# Side-chain swaps in a nanobody against a VapC toxin

The target is a type II toxin-antitoxin system VapC family toxin from Sphingomonadales.

Target sequence: MSRVFDASAVLALLNNEKGAGKAASLIAGSSLSAVKAIEVQQKLIDVGMEAVAAETMLASLGLHITPFDAQQASIAASLRPIARQHRLSLADCACIALSRALQLPALSGDQAWKQISKEAGFTFDNVRR

Starting nanobody, numbered sequentially along the chain: EVKLVESGGGLVQPGGSLRLSCAASGSISDFVTIGWYRQTPGKQRDLVADIGMFGGTRYGDSVKGRFTISRDNTKNTVYLQMNSLKPEDTAVYYCYGIRLNSPPYWGQGTQVTVSS

In silico complex, binder last:
């Protein structure tokens, strides 16, 4: 049942988007890359939260925020050809690297990830389905 | 503790418009959902509209295209613009909001009556 959450899956829950129920059912005990935690917290700040409040909100979701380490950096770097071709951000690569390192599906609302998942070596789970 | 207070209800003729406001006593920026339910006597509360932290909206099927929800975090207020009102829109309209780690917040309700 555990997933590696992409920022879009966390935001779907927080914004009551299509897939919010699926995200809610999976979020406790799932993982989020610390690099993707930046993206989520910045979105919260953009809508008017103080930085400490944004950190507290994210912490309350029950995700395990996983530190980014050298093994994950090597995996993320290996994605460079795919990332260049498909315009994946560094944070996207960090999320996929964690998915590969933990051997858990990456939960995302970004449909482009379906197309690259085989080549990038991870399982894509669509939060909107 | 945040309190939600509705205003703007009243009597209006069919085809008319009303604007409901839901004023919060504190910040609404951390509400993951805030919006409106309505209830007619003898029925359960039905979703009218709600709006998420980042502007994502949902509307009940019977109000799509006629009602517009908006959220102003700087004024801690949620608005419901109701156009082309019909007698079946007659109900008590409740503001509601959801924060993580707390029970849902409900206002006391405001009556909307659409009648000749």
């Amino acid at each position: 049942m555990s997933r590696v959450f992409d920022a879009s899956a966390v935001l779907a829950l927080l914004n009551n988007e299509k897939g919010a129920g699926k995200a809610a059912s999976l979020i406790a005990g799932s993982s989020l890359s610390a690099v993707k935690a930046i993206e989520v917290q910045q979105k919260l700040i953009d809508v008017g939260m103080e930085a400490v409040a944004a950190e507290t909100m994210l912490a309350s979701l029950g995700l395990h925020i996983t530190p980014f380490d050298a093994q994950q950096a090597s995996i993320a770097a290996s994605l460079r050809p795919i990332a260049r071709q498909h315009r994946l951000s560094l944070a996207d690569c960090a999320c996929i690297a964690l998915s590969r390192a933990l051997q858990l599906p990456a939960l995302s609302g970004d449909q482009a990830w379906k197309q690259i998942s085989k080549e990038a070596g991870f399982t894509f789970d669509n939060v909107r389905r | 503790e945040v309190k939600l207070v509705e205003s703007g209800g009243g009597l209006v003729q069919p085809g008319g418009s009303l604007r409901l406001s839901c004023a919060a006593s504190g910040s609404i920026s951390d509400f993951v959902t805030i919006g409106w339910y309505r209830q007619t006597p003898g029925k359960q509360r039905d979703l009218v509209a709600d709006i998420g932290m980042f502007g994502g909206t949902r509307y009940g099927d019977s109000v799509k295209g006629r009602f517009t929800i908006s959220r102003d975090n700087t004024k801690n207020t949620v608005y419901l613009q109701m156009n082309s009102l019909k007698p079946e829109d007659t109900a008590v309209y409740y503001c509601y909001g959801i924060r993580l780690n707390s029970p849902p917040y409900w206002g006391q309700g405001t009556q909307v009556t659409v009648s000749s």

All structures and binding outcomes here are computed predictions, and none has been checked by experiment.

## Round 1: S29L

Replacing S29 in the nanobody's CDR1 with leucine was predicted to impair binding. The serine had only grazed target residues V47, G48 and M49, where a helix gives way to a loop. A longer, nonpolar side chain might suit such a surface, but the variant could not be placed reliably on the target, so the contacts did not explain the loss. The starting design remained the running best.

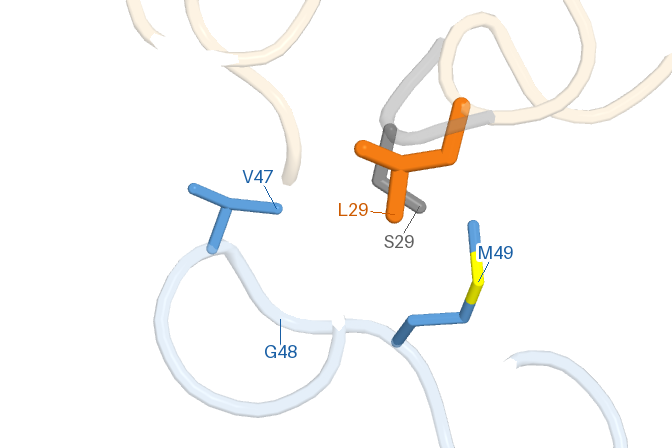
S29L beside target V47, G48 and M49, with the old side chain gray, the new one orange and the target's residues blue. Here and below, any dashes link polar atoms that lie close in one sampled model; the text goes by what most predictions agree on, which may be fewer bonds.

## Round 2: T33A

The modelled interface also deteriorated with T33A, another CDR1 swap. Threonine had made only marginal contact with target N16, and alanine removed its hydroxyl and a methyl group. No dependable binding arrangement emerged to show why so small a change mattered. The swap was dropped.

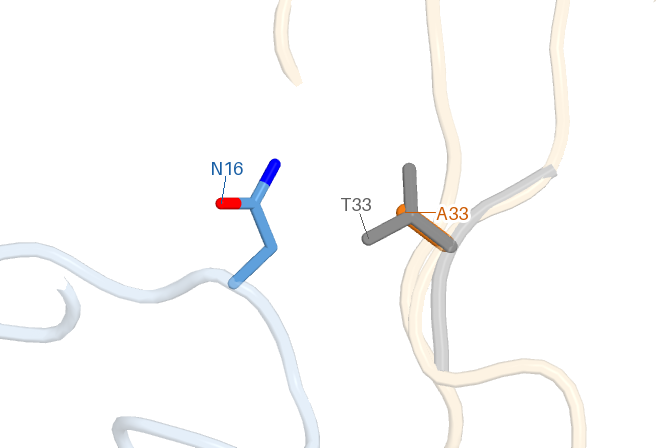
T33A near target N16, with the variant laid onto the earlier design's pose.

## Round 3: G56Y

G56Y, in CDR2, was predicted to impair binding. The glycine had formed a hydrogen bond through its backbone to target N15, and with tyrosine the complex became uncertain. A large aromatic ring may have been hard to accommodate so close to the target's polar N15, N16 and E17. The starting design stood.

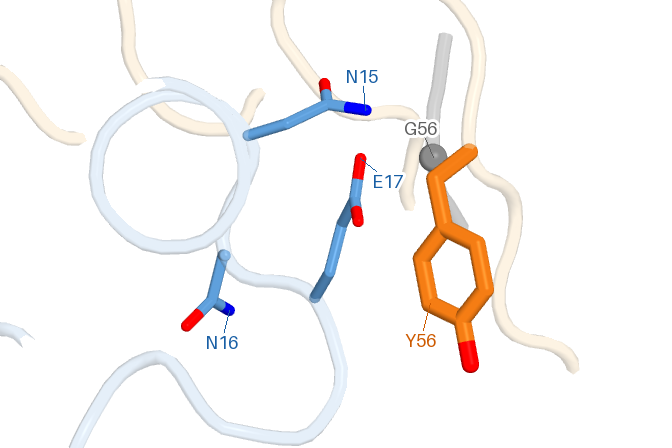
G56Y with target N15, N16 and E17.

## Round 4: M53L

Exchanging M53 of CDR2 for leucine made the modelled interface deteriorate. Methionine had rested against the target's helical residues L14 and L44 while its backbone hydrogen-bonded to N15. The leucine variant had no reliable placement. Both side chains are hydrophobic, which suggested that shape mattered: methionine is unbranched and flexible, and can bend into spaces that leucine cannot. M53 was retained.

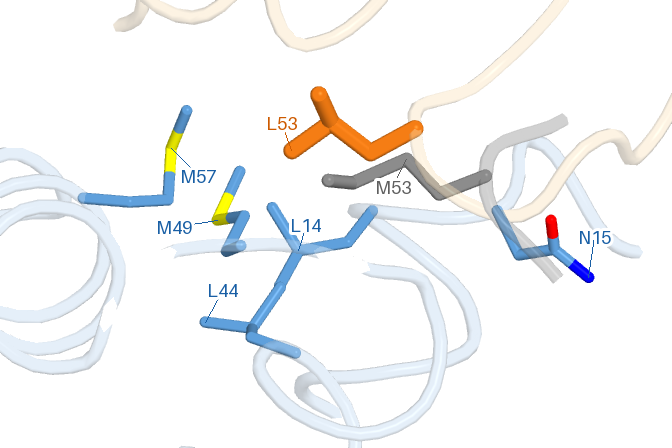
M53L among target L11's neighbours L14 and N15, together with L44, M49 and M57.

## Round 5: F54L

F54L, at the next CDR2 position, was likewise predicted to impair binding. Phenylalanine had lain against target L11, N15, K43, L44 and V47, bridging helical segments distant in sequence, and its backbone hydrogen-bonded to N15. With leucine, the nanobody's position was no longer well defined. The smaller side chain probably could not fill the space occupied by the broad, flat ring, and the swap was discarded.

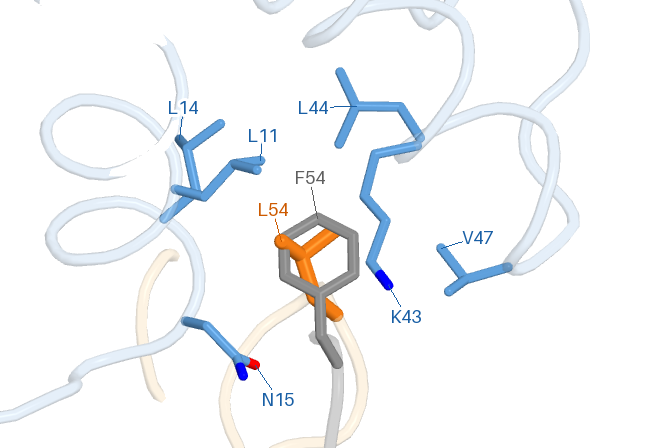
F54L with target L11, L14, N15, K43, L44 and V47.

## Round 6: R58V

With R58V in CDR2, the modelled interface deteriorated. The long arginine side chain had lain against target N16. Valine is short and nonpolar, and may have been unable to reach that loop residue, although the variant's complex was too uncertain to confirm this. The starting design was still the running best.

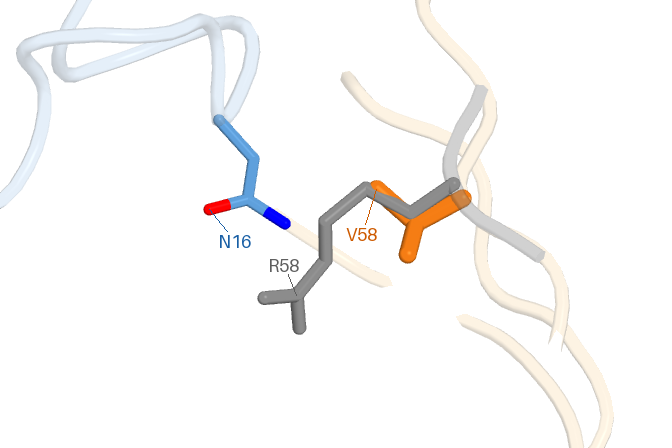
R58V near target N16.

## Round 7: G56N

G56N was predicted to improve binding. Where the CDR2 glycine had offered only a backbone hydrogen bond to target N15, asparagine hydrogen-bonded to the backbone of N16 and made contact with E17. Its compact amide can both donate and accept hydrogen bonds, which plausibly suited the exposed backbone of this loop. The contrast with tyrosine suggested that the position had room for a side chain, provided it was small and polar. The G56N design became the running best.

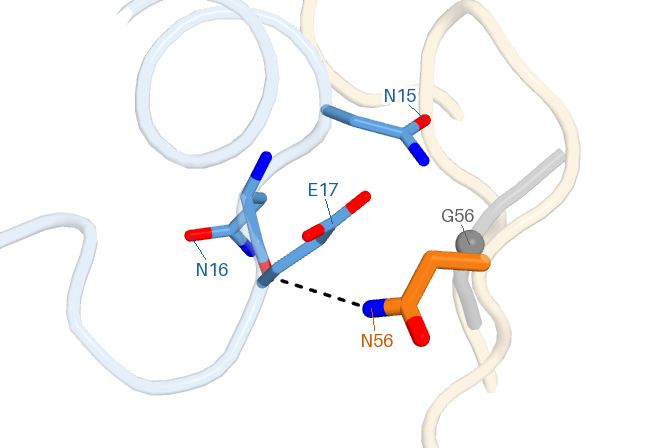
G56N with target N15, N16 and E17.

## Round 8: M53V

M53V was predicted to impair binding severely. In the running best, the methionine touched target L14, L44 and M57 and kept its backbone hydrogen bond to N15. The valine variant could not be positioned with any certainty. Valine is shorter still than leucine and branches next to the backbone, so both results fitted a need for reach and flexibility here. Methionine stayed.

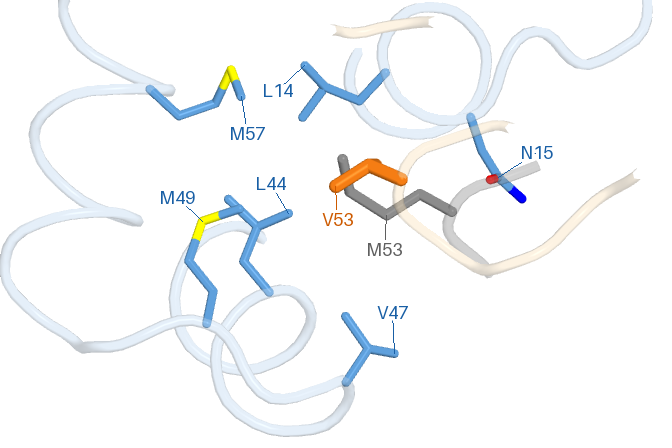
M53V with target L14, N15, L44, V47, M49 and M57.

## Round 9: D50E

Lengthening D50 of CDR2 to glutamate left predicted binding essentially unchanged. Aspartate had only brushed target N16, whereas glutamate, longer by a methylene group, formed a hydrogen bond to it. The nanobody's T33 also gained a hydrogen bond to N16, but its M53 lost contact with target L44. The polar gains may have been offset by poorer hydrophobic packing. The swap was not carried forward.

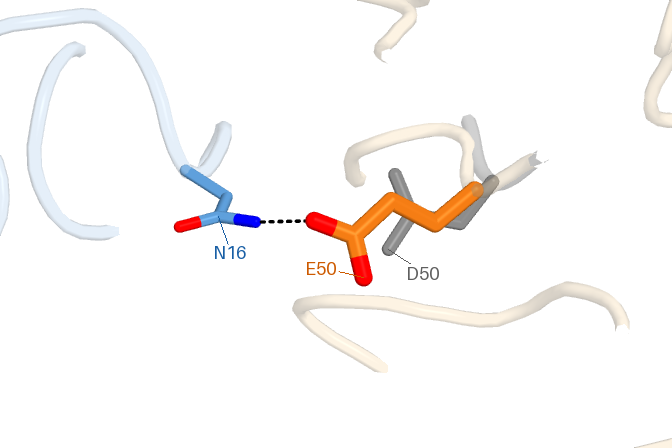
D50E beside target N16.

## Round 10: G55H

The modelled interface deteriorated sharply with G55H. This CDR2 glycine had hydrogen-bonded through its backbone to target N15, and the histidine variant gave no trustworthy complex. Glycine can adopt backbone angles that are unfavorable for other residues, so histidine may have distorted the turn that presented the nanobody's F54 to the target. G55 was kept.

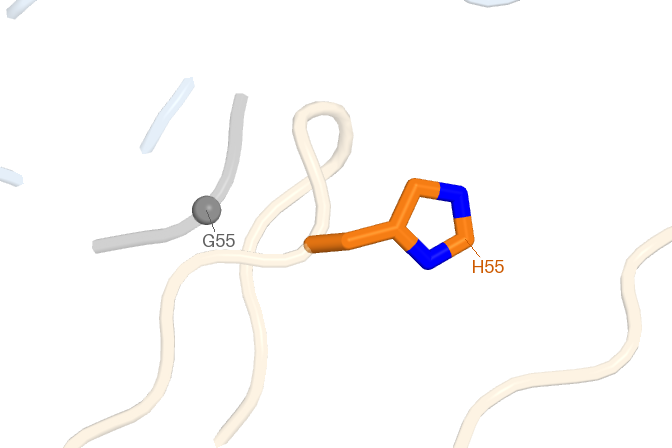
G55H, with no target residue close enough to be drawn.

## Round 11: N56V

N56V was predicted to impair binding greatly. The asparagine had hydrogen-bonded to the backbone of target N16 and touched E17, and without it no reliable arrangement was found. Valine is similar in size, but its branched side chain cannot form hydrogen bonds. This supported the inference that polarity as well as compactness mattered at position 56. The G56N design remained the running best.

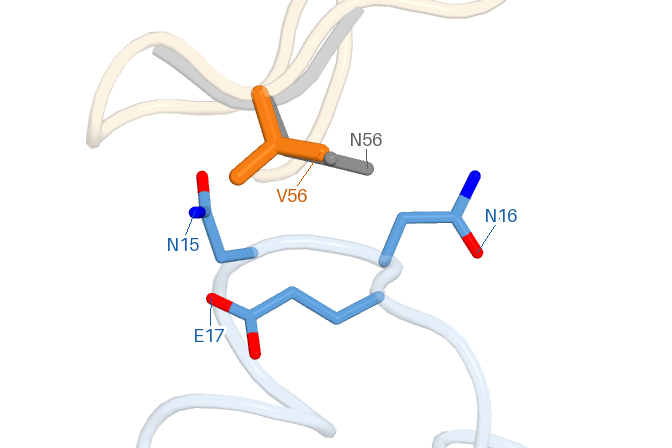
N56V near target N15, N16 and E17, with the variant laid onto the earlier design's pose.

## Round 12: S29L

When S29L was made in the G56N design, the modelled interface improved. Leucine settled against target V47, G48 and M49, which serine had scarcely reached, giving this largely nonpolar patch a matching partner. Elsewhere in the nanobody, T33 gained a hydrogen bond to target N16 and M53 lost contact with L44.

The same swap had been unfavorable in round 1, and the two backgrounds differed only by G56N. Perhaps the asparagine steadied the binding arrangement enough for leucine to make use of the patch. S29L+G56N became the running best.

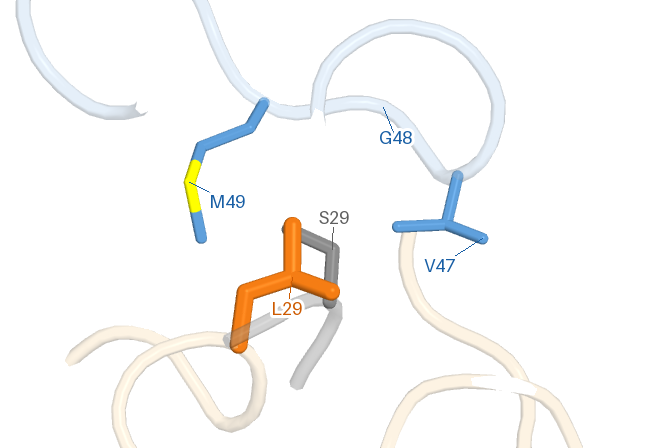
S29L beside target V47, G48 and M49.

## Round 13: L100I

L100I, in CDR3, made little difference to predicted binding. Leucine and isoleucine both lay against the target's helical residues L13 and L61, and in the variant the nanobody's M53 gained contacts with L14 and L44. The site appeared to accept either branching pattern in a hydrophobic side chain of this size. The running best kept L100.

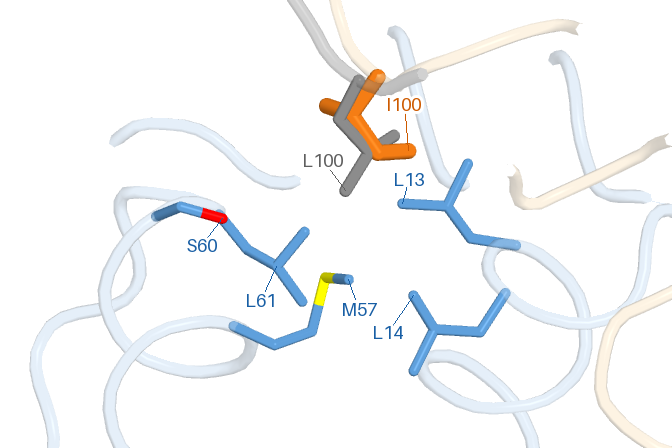
L100I with target L13, L14, M57, S60 and L61.

## Round 14: V32P

The modelled interface held about level with V32P in CDR1. Proline touched target L14 as valine had, presumably because its ring offered a similarly small nonpolar surface. The nanobody's neighboring T33 lost its hydrogen bond to target N16 at no evident cost, hinting that this bond contributed little. The swap was not adopted.

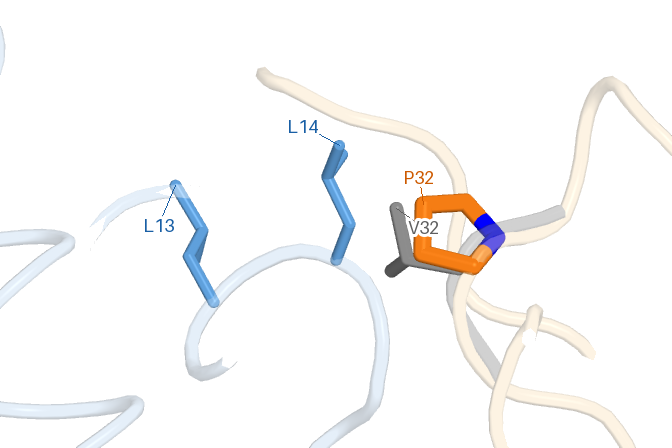
V32P with target L13 and L14.

## Round 15: T33A

Made in the S29L+G56N design, T33A was predicted to improve binding greatly. Alanine gave up the threonine's hydrogen bond to target N16 and simply rested against that residue. Meanwhile, the nanobody's D30 gained contact with target M57, and its M53 with L14. The smaller side chain may have let the CDR loops seat more snugly, repaying the lost bond.

This reversed the outcome of round 2. Since both S29L and G56N had been added in between, the change could not be assigned to either alone. T33A was carried forward.

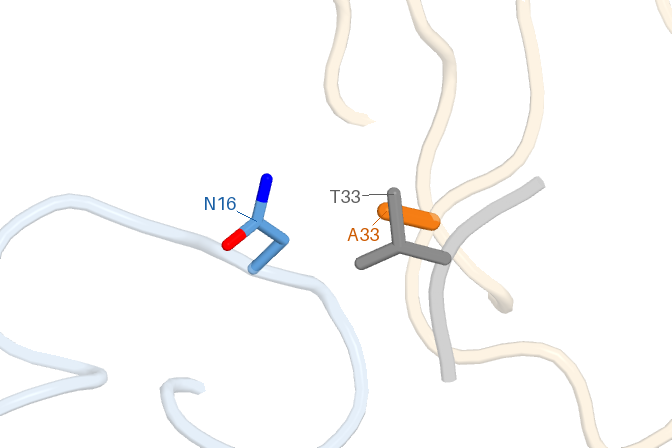
T33A beside target N16.

## The S29L+T33A+G56N design

The best design overall combined S29L+T33A+G56N. Its modelled interface was much improved over the start and was predicted with confidence.

Final sequence: EVKLVESGGGLVQPGGSLRLSCAASGSILDFVAIGWYRQTPGKQRDLVADIGMFGNTRYGDSVKGRFTISRDNTKNTVYLQMNSLKPEDTAVYYCYGIRLNSPPYWGQGTQVTVSS

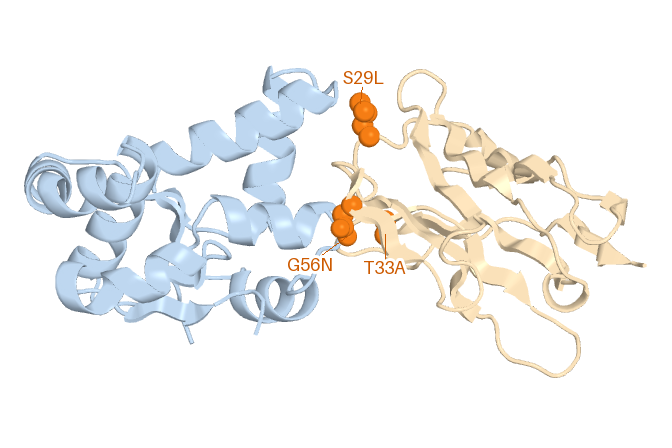
The whole final complex, with the target pale blue, the nanobody pale orange and the side chains that differ from the start shown as orange spheres.

## What the predictions favor against this target

The predictions favor a hydrophobic center in CDR2. An aromatic ring at nanobody position 54 covers target L11, L14, K43, L44 and V47, while a long, flexible methionine at 53 meets L14 and, in the final design, M49. The backbone from M53 to N56 hydrogen-bonds to target N15, with glycine preferred to histidine at 55. At 56, a compact polar amide suits the target's N16 and E17.

Around this center, the models favor leucine at nanobody position 29 against target G48 and M49, and alanine at 33 against N16, with D30 touching M57. Both swaps helped only in designs that already carried N56. Position 32 accepts valine or proline against target L14, and position 100 accepts leucine or isoleucine against L13.

The predictions argue against leucine or valine at nanobody position 53, leucine at 54, histidine at 55, tyrosine or valine at 56, and valine in place of R58. Extra hydrogen bonds to target N16 from positions 33 and 50 brought no clear predicted benefit, which suggests that close fit matters more there than added polar contacts.